# Side-chain edits in a minibinder against a Fido domain protein

Target, a Fido domain-containing protein from Agaricomycetes: MATQRITAAFVRTLNQQVTGTAGLVVKPNELQSALSRPLWKQTYAPDATPAQLAASLAFGIFQNHPFMDGNKRTAFWTANEYLKDIRGTGFIAGMPHNTSSEWAMQVIHSAHADVATGAMDEAGLSEVYEQALKR

Starting minibinder, 93 residues: SEVAELKKEALRLMDELFSLYDDASPEKQEQIEFNIMMLYFLKGDPNDNAPGSSSSGEGDEADYTPADKELFRKALKESRALIKEIKAILAAQ

In silico complex, binder last:
């Protein structure tokens, strides 16, 4: 499910925030391709969960590497904002002094590093997101 | 080292942001979440573009470029400013 808010321009602003830079998009077609992934996923898997859709989006940003810098942080924050739009809450619901929020940040950060190295595929990332969202 | 000091300050500021969360407005709560996320990532994974950038699960001095350190200092400054702003708002209630 695509959302109206999660556009290339919006994701660029997220990249600017997480890098402190102009948010240079080095591969604009690849950014658009990544942003289209949840719609395609839902088309071919109509019962895809929010976690599966968000993981497809984040994985696309990792694989396509559309920004000069901050692709890992941007993928995480974009997925979080996408989840807020489609399910009402993201990964960081029930923040502070909540061990689930700290656990979710740690586990998701580790999974994103493994995606970046090629050690984790989209299905693996989806399972991590499913576990993080059960809280 | 400078990185060790940055990480120590990050932990202190994250704890303080956590303590202010429940009393903050929804807008400030979103800012707290962003600041905690930034401090967490900068403490643990300074090199966002390199595959497998942190070998220890927390970056060490050698993993931080001058630009990484500057971003970390900026994130700390923004977190301190947010804490000050929220405390001023709460004190005025």
């Amino acid at each position: 499910m695509a959302t109206q808010r999660i556009t290339a321009a919006f994701v660029r602003t997220l990249n600017q925030q997480v890098t402190g830079t102009a948010g240079l998009v080095v591969k604009p077609n690849e950014l658009q391709s990544a942003l289209s992934r949840p719609l395609w996923k839902q088309t071919y898997a109509p019962d895809a969960t929010p976690a599966q859709l968000a993981a497809s989006l984040a994985f696309g940003i990792f694989q396509n590497h559309p920004f000069m810098d901050g692709n890992k942080r941007t993928a995480f924050w974009t997925a979080n904002e996408y989840l807020k739009d489609i399910r009402g809450t993201g990964f960081i619901a029930g923040m502070p002094h909540n061990t689930s929020s700290e656990w979710a940040m740690q586990v998701i950060h580790s999974a994103h590093a493994d995606v970046a190295t090629g050690a984790m595929d989209e299905a693996g990332l989806s399972e991590v997101y499913e576990q993080a969202l059960k809280r | 080292s400078e990185v060790a000091e940055l990480k120590k300050e990050a932990l202190r500021l994250m704890d303080e942001l956590f303590s202010l969360y429940d009393d903050a407005s929804p807008e400030k709560q979103e800012q707290i979440e962003f600041n905690i996320m930034m401090l967490y990532f900068l403490k643990g994974d300074p090199n966002d573009n390199a595959p497998g950038s942190s070998s220890s699960g927390e970056g060490d001095e050698a993993d931080y470029t001058p630009a990484d350190k500057e971003l970390f200092r900026k994130a700390l400054k923004e977190s301190r400013a947010l804490i000050k702003e929220i405390k001023a708002i709460l004190a005025a209630q």

The site combines a largely nonpolar helical surface, including target V18, F76, W77 and M105, with a polar stretch from D69 to R73. The starting binder lays helix 2 across the former and reaches the latter with the loop that follows, while helices 1 and 3 touch the edges. All structures and binding effects here are model predictions, so experiments might show something different.

## 1. P51H

Binder P51, in the loop, only grazes target A116 and T117. Is the P51H variant predicted to bind better than the starting design, worse, or the same?

Prediction: About the same. H51 finds no lasting contact, which suggests that this position contributes little. The starting sequence remains the working design.

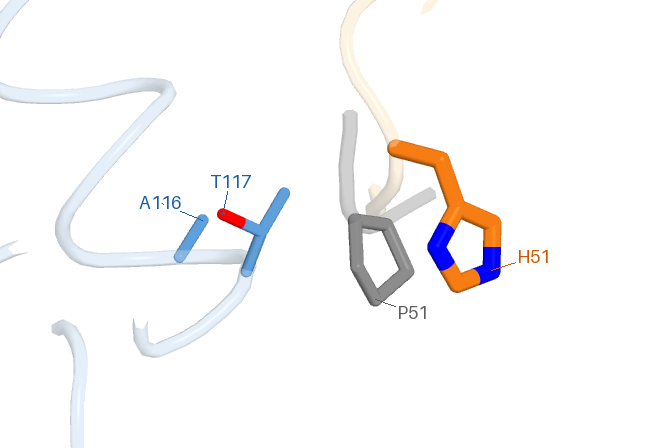
P51H near target A116 and T117, with the old side chain gray, the new one orange and target residues blue. These views use one predicted model apiece and draw its polar contacts as dashes; the text goes by what most predictions agree on, which may be fewer bonds.

## 2. D48Y and K74Y

Binder D48, in the loop, forms a salt bridge with target R73 and hydrogen bonds to the backbone of N71, K72 and R73. Binder K74, on helix 3, has no regular target partner. Would D48Y with K74Y be expected to bind more weakly than the working design, or more strongly?

Prediction: More weakly, most likely. Y48 rests against target H65, K72 and A116 without the aspartate's polar bonds, and Y74 stays out of contact. Losing those bonds is a plausible cause, though neither edit is tested alone. Both are dropped.

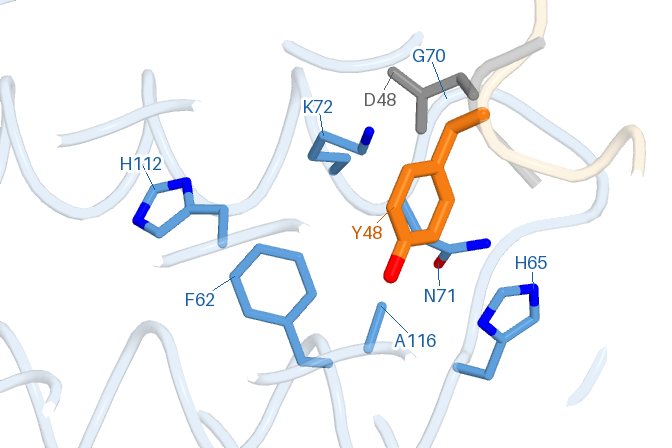
D48Y among target H65, G70, N71, K72 and A116.

## 3. N49E

Binder N49, in the loop, hydrogen bonds to target D69 and the backbone of M68. Does N49E give the target a stronger predicted partner than the working design?

Prediction: No, a roughly equivalent one. E49 hydrogen bonds to target H65, G70 and N71, but brings its negative charge close to D69. Repulsion may cancel the benefit, and N49 stays.

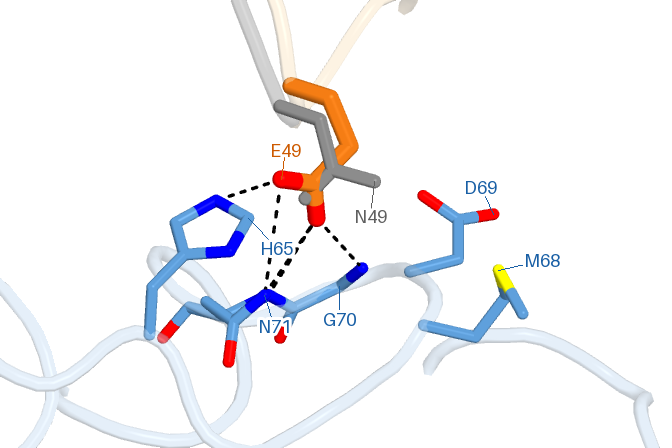
N49E beside target H65, M68, D69, G70 and N71.

## 4. F41L

Binder F41, on helix 2, lies against target R73, F76 and H109. What effect does F41L have on computed affinity?

Prediction: Affinity increases. L41 keeps target R73 and F76 and trades H109 for W77. Along the same helix, binder E33, M37 and M38 gain contacts with target A93, I92 and W77, respectively. The smaller hydrophobic side chain may let the helix settle more snugly. F41L enters the working design.

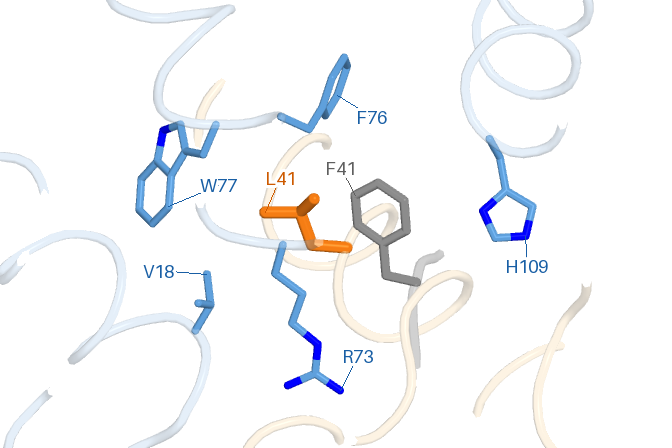
F41L with target R73, F76, W77 and H109.

## 5. L71Y

Binder L71, on helix 3, nestles against target V18 and T19. What is the modelled binding consequence of L71Y?

Prediction: Greatly reduced binding. Y71 only brushes V18, the binder shifts, and its M38 and L41 both lose target W77. The tyrosine ring is probably too bulky for the space that leucine fills. L71 stays.

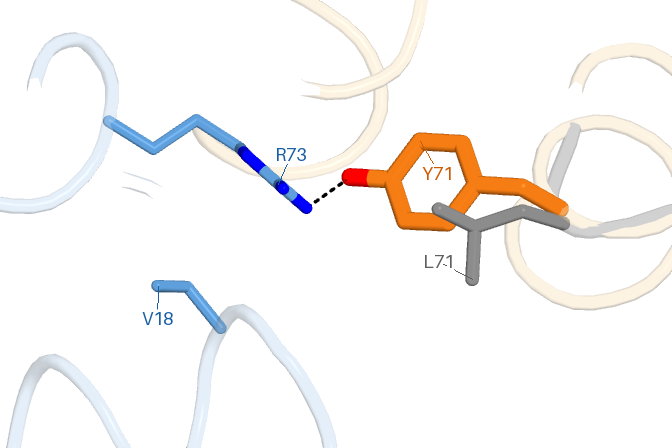
L71Y near target V18 and R73, with the old binder laid onto the new pose.

## 6. M37W

Binder M37, on helix 2, fits among target F76, W77, N80 and I92. Is the M37W variant predicted to bind better than the working design, worse, or the same?

Prediction: Far worse. W37 keeps F76 and W77 but exchanges N80 and I92 for M105, while binder E33 and M38 lose contacts. A large, rigid ring seems unable to follow the surface as flexible methionine does. The edit is dropped.

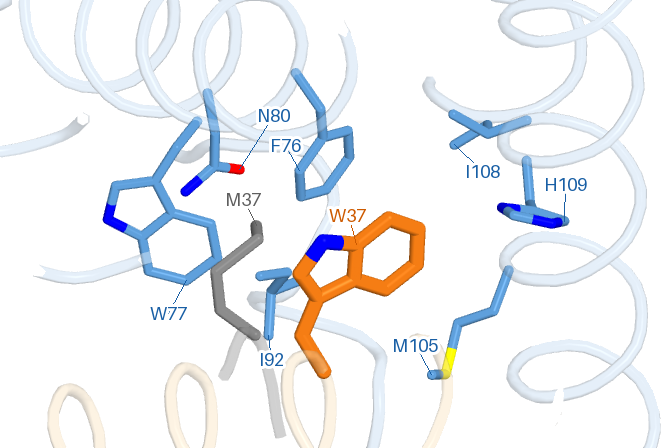
M37W among target F76, W77, N80, I92 and M105.

## 7. Y40R

Binder Y40, on helix 2, touches target F76, M105 and H109 and hydrogen bonds to the backbone of the latter two. Would Y40R be expected to bind more weakly than the working design, or more strongly?

Prediction: Much more weakly, most likely. The variant cannot be placed reliably on the target, so its contacts are unknown. Putting a charge against this mostly nonpolar patch is probably costly. The working design is unchanged.

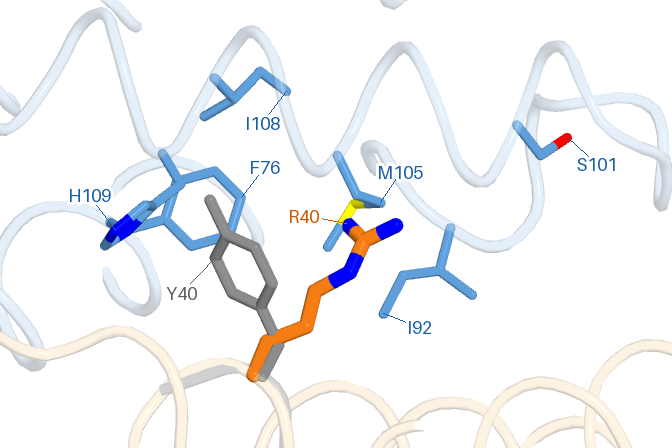
Y40R near target F76, M105, I108 and H109, with the variant laid onto the earlier design's pose.

## 8. D45F

Binder D45, in the loop, leans on target K72, and its backbone hydrogen bonds to R73. Does D45F give the target a stronger predicted partner than the working design?

Prediction: Yes, a stronger partner. F45 retains the backbone bond and spreads across target K72, R73 and H112. Lysine and arginine have long hydrocarbon stems beneath their charged tips, which may explain why a ring suits this spot. D45F joins F41L in the working design.

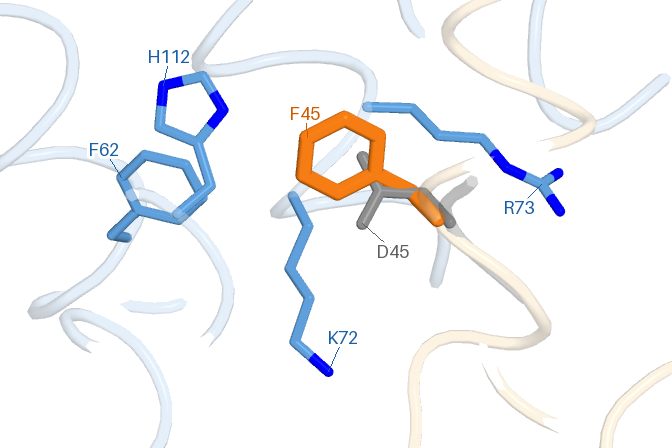
D45F with target F62, K72, R73 and H112.

## 9. P46L

Binder P46, in the loop, makes only glancing contact with target R73. How does P46L affect computed affinity?

Prediction: Affinity decreases. L46 sits more fully against R73, but binder D48 loses hydrogen bonds to target D69 and N71. Proline restricts the backbone and may hold the loop in a shape that serves its neighbours. P46 is kept.

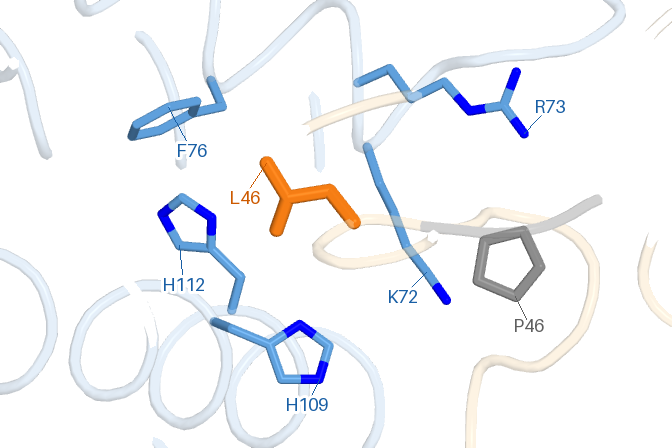
P46L near target K72, R73 and H112, with the old binder laid onto the new pose.

## 10. Q29R

Binder Q29, on helix 2, has no persistent contact with the target. What does Q29R mean for modelled binding?

Prediction: Essentially unaltered binding. R29 does not engage the target either. A salt bridge appears elsewhere, between binder D22 and target R135, without evident benefit. The edit is not carried forward.

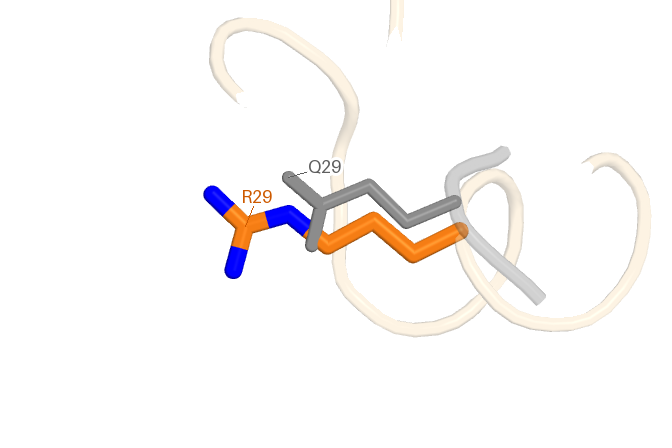
Q29R, with no target residue close enough to be drawn.

## 11. L41S and N49Q

Binder L41, on helix 2, contacts target R73, F76 and W77, while loop residue N49 has no stable partner in the current working design. Is L41S with N49Q predicted to bind better, worse, or the same?

Prediction: Far worse. S41 touches target V18 and R73 but gives up both aromatic rings, Q49 remains unengaged, and the binder shifts position. Lost hydrophobic packing at position 41 is a plausible explanation, although this variant cannot separate the edits. Neither is kept.

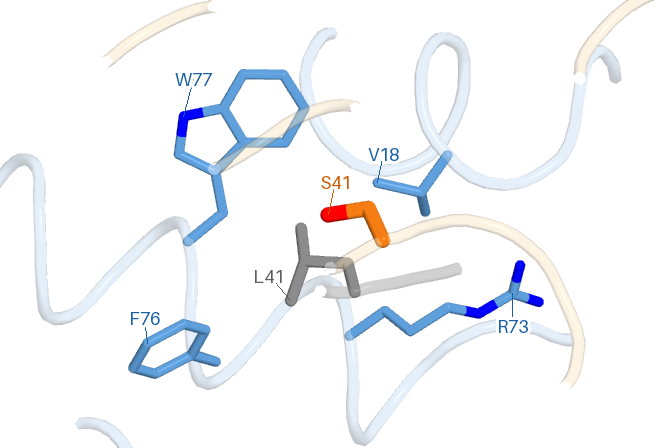
L41S with target V18, R73, F76 and W77.

## 12. K43A

Binder K43, on helix 2, rests on target M105. Would K43A be expected to bind more weakly than the working design, or more strongly?

Prediction: Probably neither; roughly equal. A43 has no consistent target contact here, which suggests that the lysine's touch on M105 is worth little. The working design stays as it is.

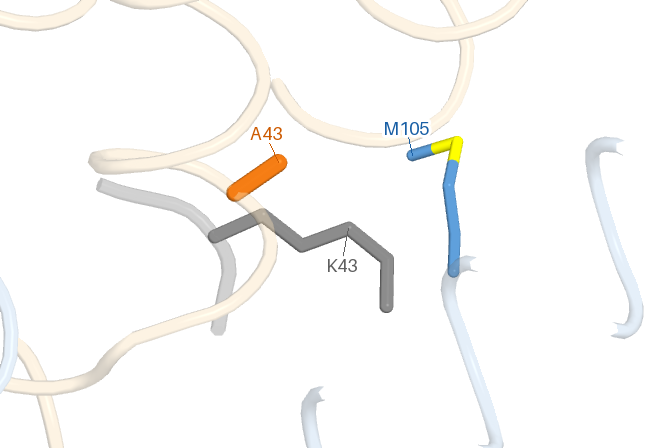
K43A beside target M105.

## 13. D22V

Binder D22, on helix 1, hydrogen bonds to target H97. Does D22V give the target a stronger predicted partner than the working design?

Prediction: No, a comparable one. V22 loses the bond and forms nothing lasting in its place. A hydrogen bond at the rim competes with water and may add little. The edit is set aside.

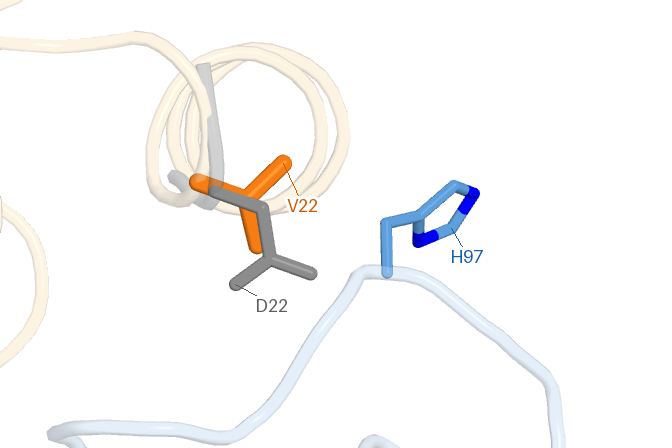
D22V beside target H97.

## 14. Y40M and K43A

On binder helix 2, Y40 now contacts target F76, M105, I108 and H109 and hydrogen bonds to the H109 backbone, while K43 touches target M105. What effect do Y40M and K43A together have on computed affinity?

Prediction: Affinity increases. M40 tucks against target F76, A104 and I108, and A43 touches M105. Binder L11, F18 and F45 gain contacts with target M105, T99 and I108, respectively. Since K43A alone makes little difference, Y40M probably drives the gain, perhaps because this patch prefers a wholly nonpolar side chain. Both edits enter the working design.

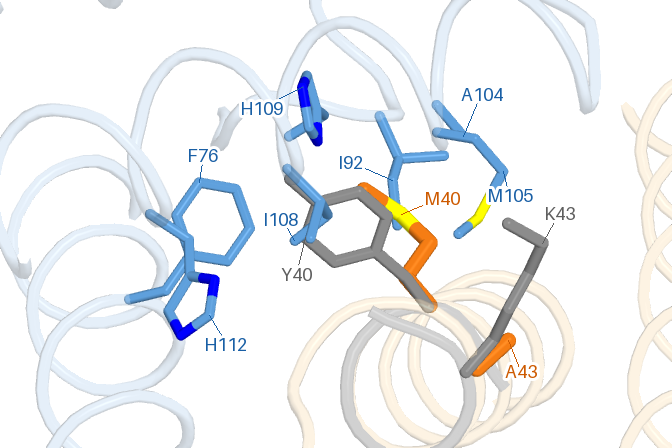
Y40M and K43A with target F76, A104, M105, I108 and H109.

## 15. M40F

Binder M40, on helix 2, sits against target F76, A104 and I108. What is the modelled binding consequence of M40F?

Prediction: Practically unaltered binding. F40 keeps those partners and adds target M105 and H109, while binder F45 loses target I108. The patch appears to accept either nonpolar side chain, hinting that tyrosine's drawback lies in its hydroxyl more than its ring. M40 stays.

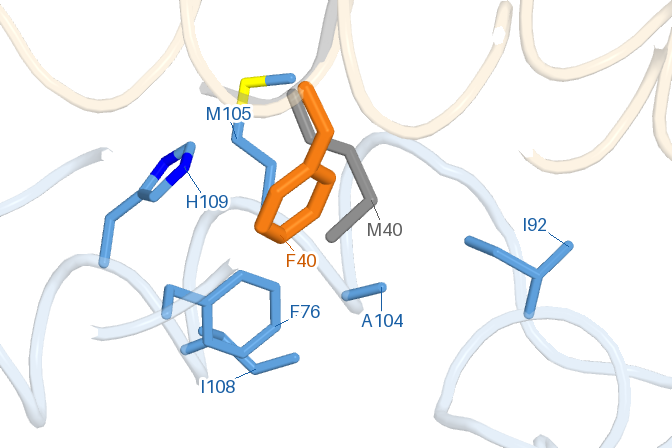
M40F among target F76, A104, M105, I108 and H109.

## 16. N49Y

In the working design, loop residue N49 hydrogen bonds to the backbone of target M68. Is the N49Y variant predicted to bind better, worse, or the same?

Prediction: About the same. Y49 preserves that bond and lies against target D69, while binder N47 loses its hydrogen bond to D69. The changes may offset each other, and N49 is retained.

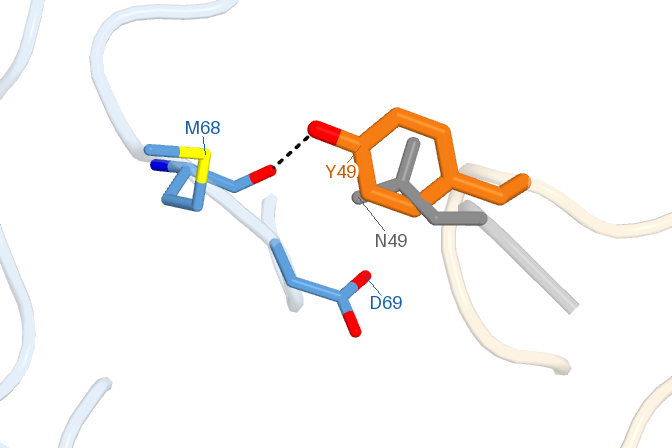
N49Y beside target M68 and D69.

## Which design comes out best?

The best design carries Y40M, F41L, K43A and D45F. It is predicted to bind far better than the start, and its interface is modelled with confidence.

Final sequence: SEVAELKKEALRLMDELFSLYDDASPEKQEQIEFNIMMLMLLAGFPNDNAPGSSSSGEGDEADYTPADKELFRKALKESRALIKEIKAILAAQ

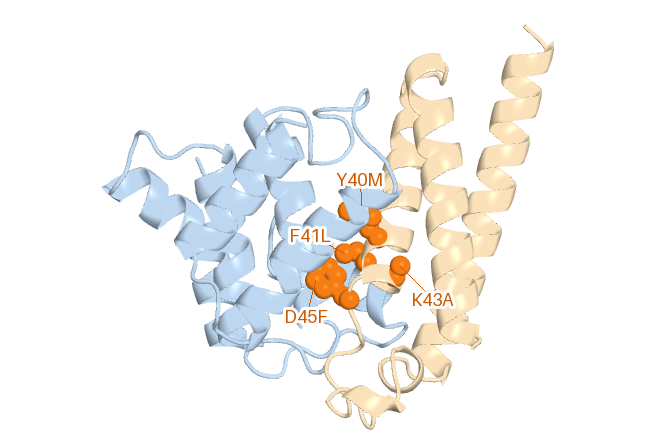
The whole final complex, with the target pale blue, the binder pale orange and side chains that differ from the start as orange spheres.

## What does this target want from a binder?

The predictions favor a well-fitted hydrophobic face on helix 2, covering target F76, W77, I92 and I108. That means flexible methionine at binder position 37, methionine or phenylalanine at 40, and leucine at 41. On helix 3, they favor leucine at 71, against target V18 and T19.

In the binder loop, they favor phenylalanine at 45, against target K72, R73 and H112, and proline at 46. Aspartate at 48 also looks worth keeping for its hydrogen bonds around target N71, though that evidence comes from a paired edit. The single edits tried at binder positions 22, 29, 43, 49 and 51 make little predicted difference.

The predictions argue against large rings at binder positions 37 and 71, arginine at 40 and leucine at 46. With less certainty, they also disfavor a small polar residue at 41 and a bulky aromatic one at 48.